Pairing a minibinder with a HAD hydrolase-like protein

A protein surface where a strand lies beside a helix poses two chemical problems at once: backbone groups need well-aligned hydrogen-bond partners, while nonpolar side chains need a cover of matching shape. A 75-residue minibinder faced such a site on a HAD hydrolase-like protein from Streptosporangiaceae. Binding was never measured; all structures and outcomes here were computed predictions.

Target sequence: MSKSYLIGDRSSDIAAARAAGVRPILVRTGDGRTTEQAWGDAPACRVVDDLVAAAVEVVGGCSTGRRCTDSAL

Starting binder: SKKKRLIIEASEDQNAILVQGSDGKWLAIKFGDDGTAEAKLADTKEEAEAFAKTPIEDPMPRDEALDRLRDFADS

Initially, binder L6, I8 and A10, in the first strand, formed backbone hydrogen bonds with target I7, Y5 and K3, respectively. Binder F31 lay against target V59, and the binder's second helix covered target L51 and V52. Each trial applied swaps to the current lead, the best design up to that point.

Trial 1, R5→M + R62→L, was predicted to be harmless but brought no gain, and was not kept. In the binder's opening loop, methionine preserved arginine's packing on target L6 while giving up its salt bridge to target D13, suggesting that the bridge was dispensable. Binder position 62, in the second helix, lost only a glancing contact with target V56.

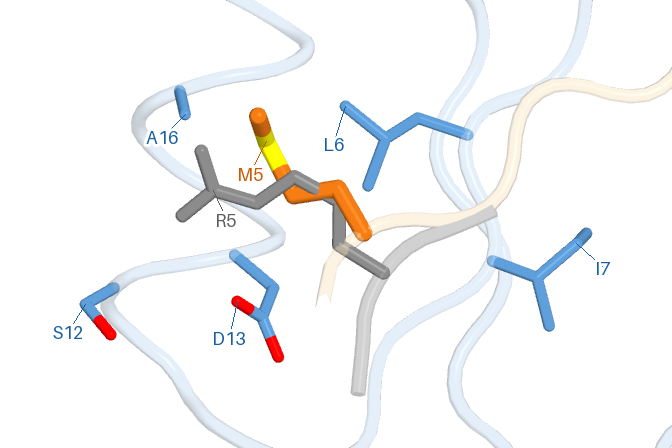
Binder R5→M, with the old side chain in gray, the new one in orange, and target L6, I7, S12, D13 and A16 in blue. Dashes in these pictures mark polar contacts in a single prediction; the description keeps to bonds found in a majority of the models.

In trial 2, I7→V + A10→I + L66→I underperformed in silico. These binder residues had rested on target L6, V58 and V52, respectively. The variant could not be placed reliably, so crowding by the larger side chain at position 10 remained only a possibility.

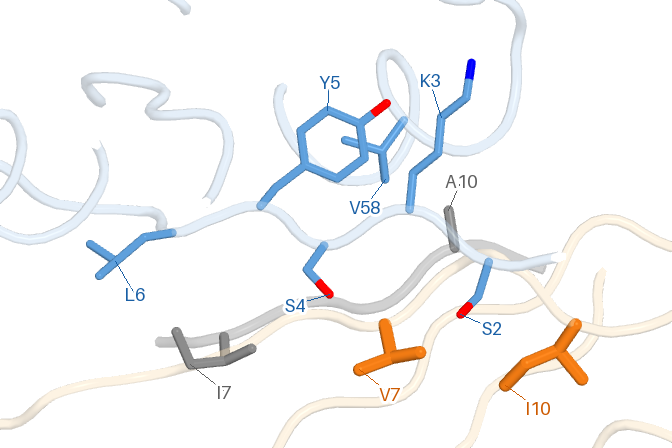
Binder A10→I + I7→V laid onto the earlier pose, near target K3, Y5, L6 and V58.

Trial 3 combined I8→S + F31→L + R70→Q and was predicted to be harmful. No dependable binding arrangement emerged. Shrinking the binder's nonpolar cover over target I7 and V59 may have mattered, but the swaps were not separated.

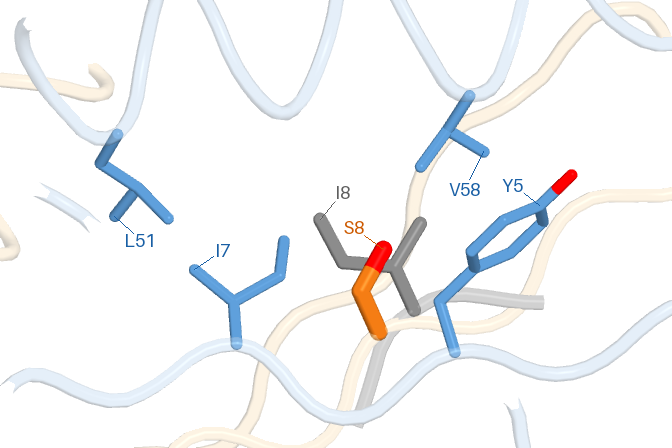
Binder I8→S beside target Y5, I7, L51 and V58.

Trial 4, R70→D, was predicted to stabilize the complex and became the current lead. In the binder's second helix, arginine had formed a salt bridge with target D50 and leaned on target V52; aspartate merely grazed target L51 and V52. Elsewhere, binder E9 traded packing on target S4 for a hydrogen bond to target S2. The local contacts did not explain why giving up a complementary charge helped.

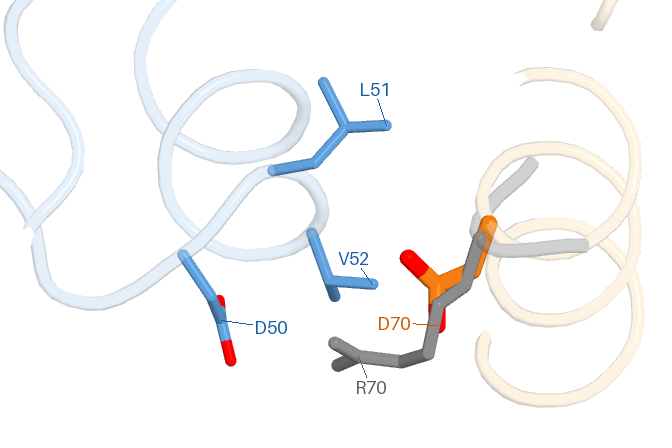
Binder R70→D near target D50, L51 and V52.

With L6→I, trial 5 underperformed in silico. Isoleucine retained the backbone bond to target I7 and the contact with target L51, even adding packing on that I7. Farther along, however, binder E9 lost target S2 and binder A10 lost target V58. Branching close to the backbone may have altered how the strand sat.

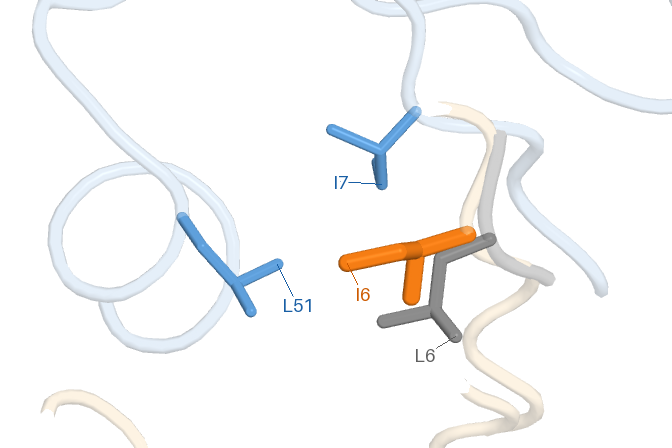
Binder L6→I beside target I7 and L51.

Trial 6, A10→G + A16→I, was predicted to destabilize the complex. Glycine kept the backbone bond to target K3 but lacked the methyl group that had met target V58, which binder I8 now contacted. Position 16, in the binder's second strand, only brushed target V59 either way. Lost packing and added flexibility at position 10 were plausible causes.

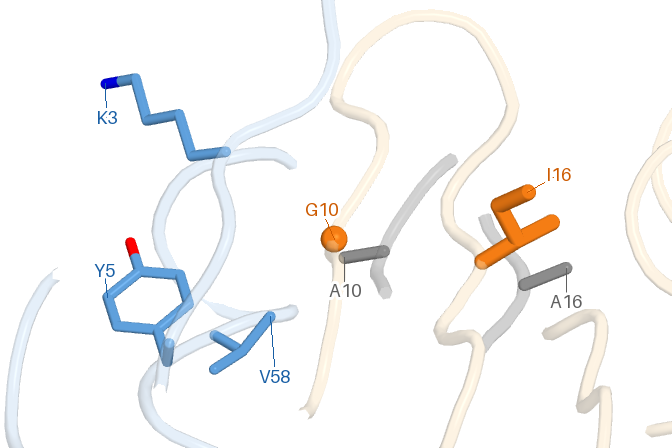
Binder A10→G + A16→I with target K3, Y5 and V58.

For trial 7, E9→M + L69→M + D70→G was predicted to be very harmful, and the binder's placement became uncertain. The swaps removed the side chain bonded to target S2, replaced the leucine covering target L51, and put glycine in a helix. Any of these could have contributed.

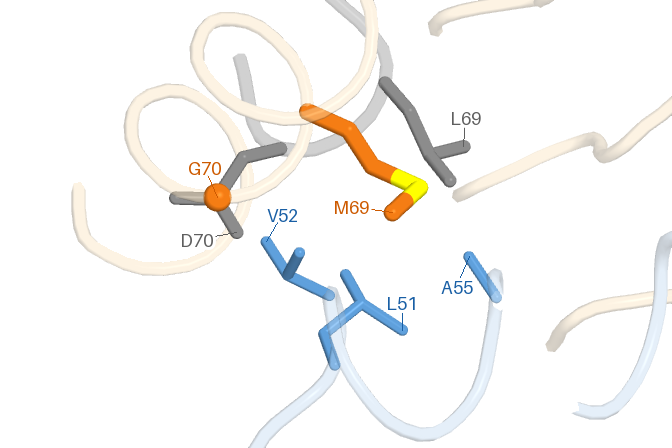
Binder L69→M + D70→G near target L51, V52 and A55.

Trial 8 introduced R5→P + S11→G + A16→K and underperformed in silico. Proline still lay against target L6 and D13, without the salt bridge. Binder G11 skimmed target S2, binder K16 made no lasting contact, and binder E9 lost its bond to target S2. Since the bridge had been expendable in trial 1, altered loop geometry or the new lysine seemed likelier causes.

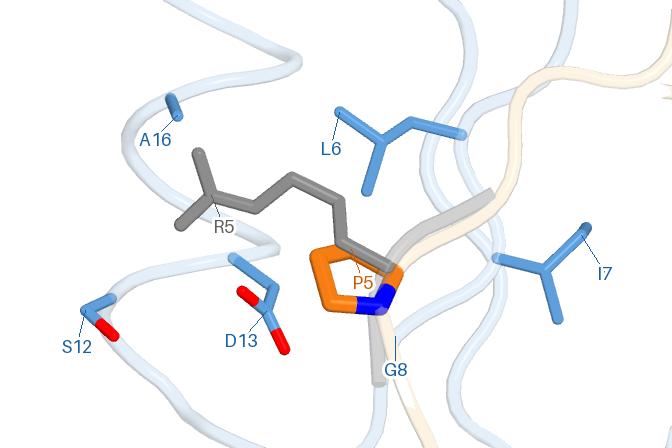
Binder R5→P near target L6, S12, D13 and A16.

In trial 9, L6→M + I8→T + A16→M was predicted to destabilize the complex. The strand pairing slipped: binder position 8 bonded to target I7 instead of Y5, and binder A10 took over target Y5. Binder M6 lost its backbone bond, while M16 stayed peripheral. Like trial 3, this was consistent with a nonpolar residue at position 8 helping to align the strands.

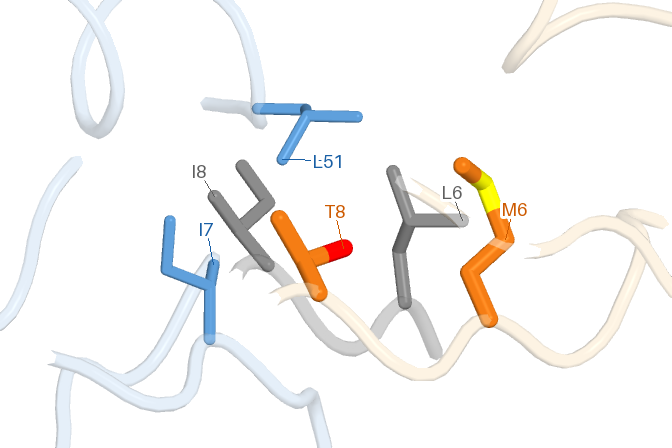
Binder I8→T + L6→M near target I7 and L51, with the old binder laid onto the new pose.

Trial 10, L6→I + I7→V + E9→L, underperformed severely in silico. The binder shifted, losing its backbone bonds to target I7 and Y5 and its side-chain bond to target S2. Isoleucine at position 6 alone had preserved the pairing, so the other swaps probably added to the disruption.

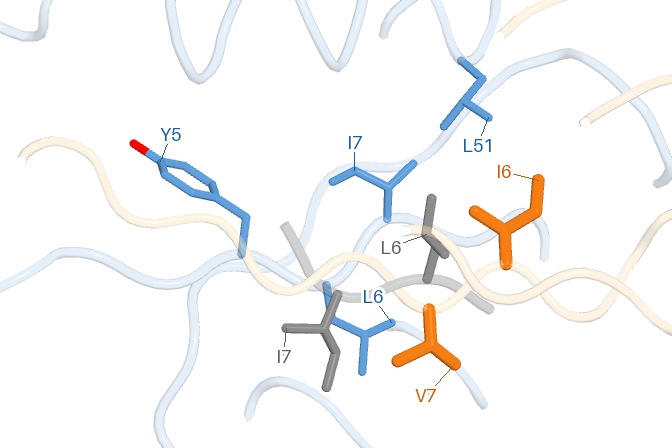
Binder L6→I + I7→V beside target Y5, L6, I7 and L51.

Trial 11, A10→P + G21→A, was predicted to be helpful, and both swaps were carried forward. Proline, which has no amide hydrogen, gave up the backbone bond to target K3 and nestled against target K3 and V58. The binder shifted, its opening residues reaching target D9 and R10. Binder position 21, in the second strand, made no stable contact. The ring may have usefully stiffened the first strand's end, although neither swap was tested alone.

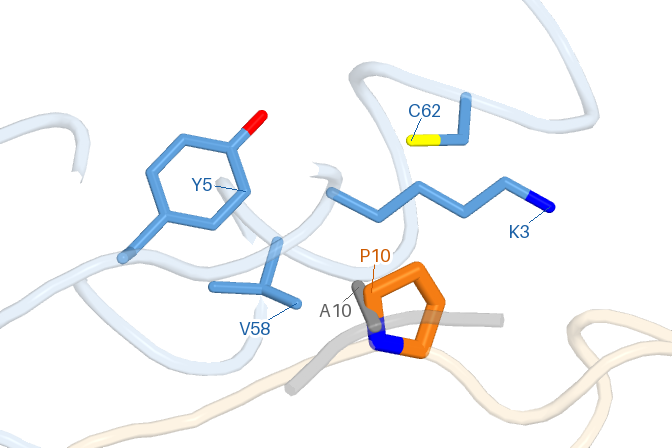
Binder A10→P among target K3, Y5, V58 and C62.

In trial 12, K4→G + Q14→G + K25→E outperformed the current lead in silico and replaced it. Binder loop position 4 lost a faint contact with target I7, loop position 14 still grazed target V59, and strand position 25 stayed off the interface. Binder K2 no longer approached target R10, perhaps relieving repulsion between positive charges, though a backbone bond to target D9 also disappeared.

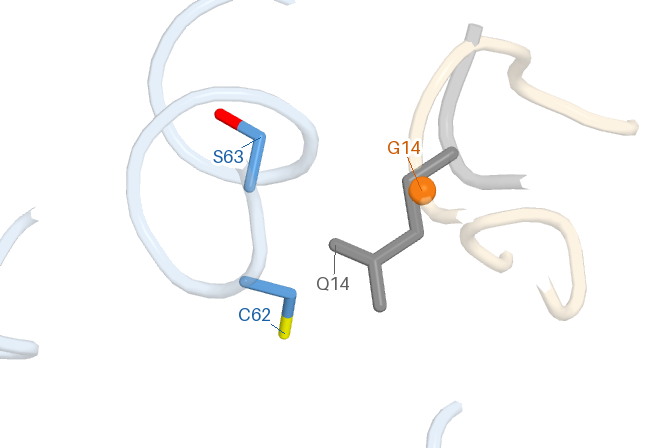
Binder Q14→G near target C62 and S63.

Trial 13 brought L18→V + D58→N + F72→W, which was predicted to stabilize the complex and was retained. These binder positions, in the second strand, a loop and the second helix, had no persistent target contact before or after. Yet binder I8 gained packing on target A55, binder P10 on target Y5, and binder D70 on target V52. An indirect adjustment of the binder's fold was a reasonable inference.

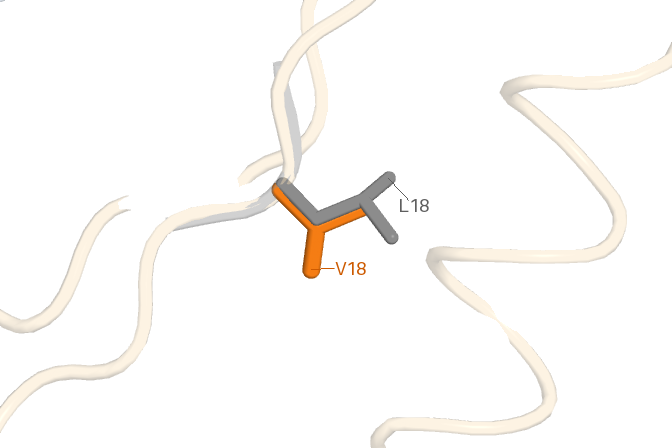
Binder L18→V, with no target residue close enough to be drawn.

The swap in trial 14, L6→R, was predicted to be harmful. Arginine maintained both the backbone bond to target I7 and the packing on target L51, while binder E9 lost a hydrogen bond it had by then formed with target S4. Placing a charge beside these nonpolar target residues probably carried a desolvation cost.

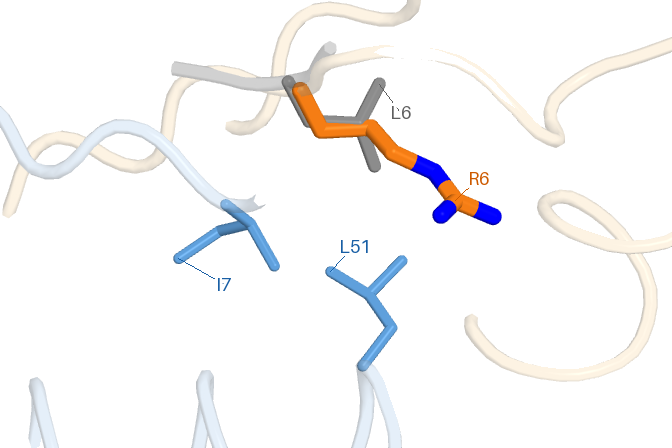
Binder L6→R beside target I7 and L51.

Trial 15, R5→A + L6→F + E9→K, roughly matched the current lead in silico and was not adopted. Phenylalanine kept the backbone bond and covered target I7 and L51, as suited a nonpolar patch. The salt bridge to target D13 and the hydrogen bond to target S4 vanished, while binder P10 gained a backbone bond to target S2. The losses were apparently minor or offset.

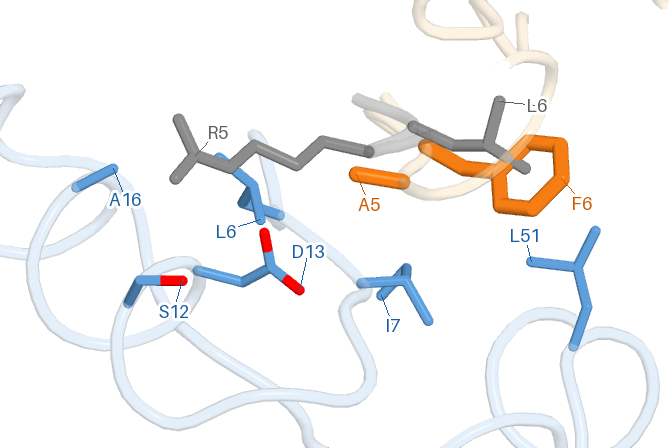
Binder L6→F + R5→A near target L6, I7, D13 and L51.

In trial 16, L6→P + P10→Y + N15→Q was predicted to destabilize the complex greatly. No trustworthy pose remained. Proline at binder position 6 could not donate a backbone hydrogen bond to target I7, and tyrosine may have been too large beside target Y5 and V58. Binder loop residue N15 had made no regular contact.

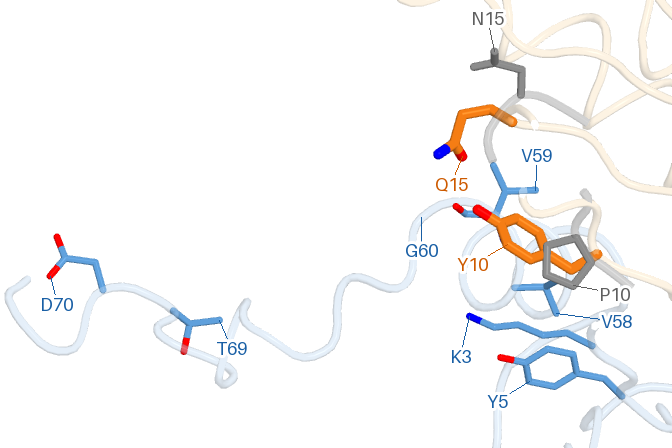
Binder P10→Y + N15→Q near target K3, Y5, V58 and V59.

Trial 17, N15→K + L69→W + A73→W, underperformed by a wide margin in silico. Both tryptophans in the binder's second helix lay on target L51, with W69 also reaching target A55 and W73 target V27; binder K15 stayed clear. Meanwhile, binder L6 lost target L51 and binder I8 lost target A55. The bulky rings appeared to have taken surface from the pairing strand.

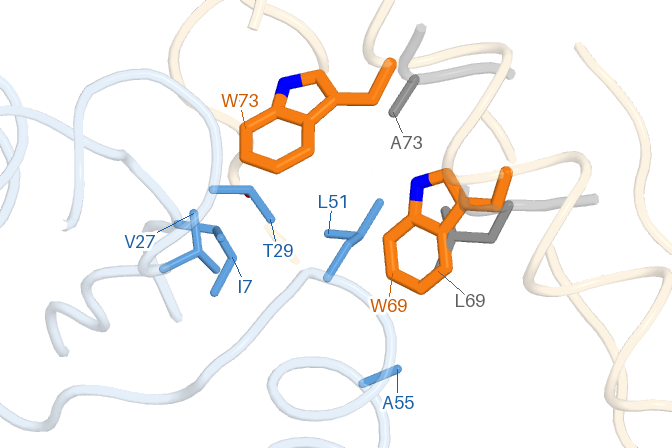
Binder L69→W + A73→W near target I7, V27, L51 and A55.

The best design was therefore that of trial 13, which far outperformed the start in silico. It carried K4→G + A10→P + Q14→G + L18→V + G21→A + K25→E + D58→N + R70→D + F72→W.

Final binder: SKKGRLIIEPSEDGNAIVVQASDGEWLAIKFGDDGTAEAKLADTKEEAEAFAKTPIENPMPRDEALDRLDDWADS

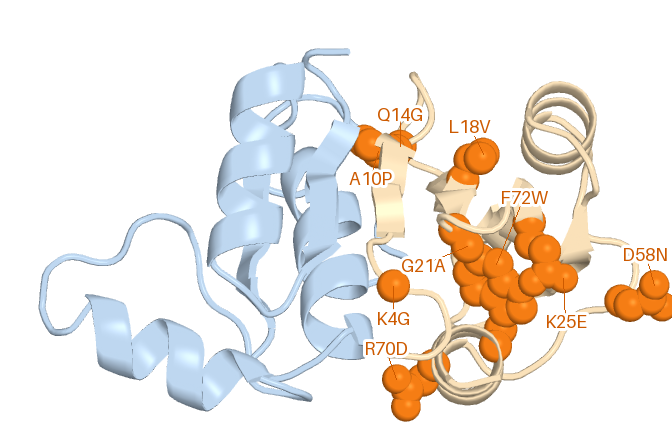
The final complex, with the target in pale blue, the binder in pale orange, and side chains that differ from the start as orange spheres.

The predictions favored a binder strand paired through positions 6 and 8 with target I7 and Y5. Position 6 suited leucine, or phenylalanine in one combination, against target L51. Position 8 did best with isoleucine against target I7, A55 and V58, and position 10 with a compact proline against target Y5 and V58. Nonpolar binder F31, L66 and L69 covered target V59, V52 and L51, respectively, and aspartate was preferred to arginine at binder position 70. Salt bridges to target D13 and D50 appeared optional.

The predictions disfavored arginine or isoleucine at binder position 6. Less certainly, because the swaps came in groups, they argued against proline there, small polar residues at 8, glycine or bulky residues at 10, and tryptophans at 69 and 73 that competed with the strand for the target's nonpolar surface.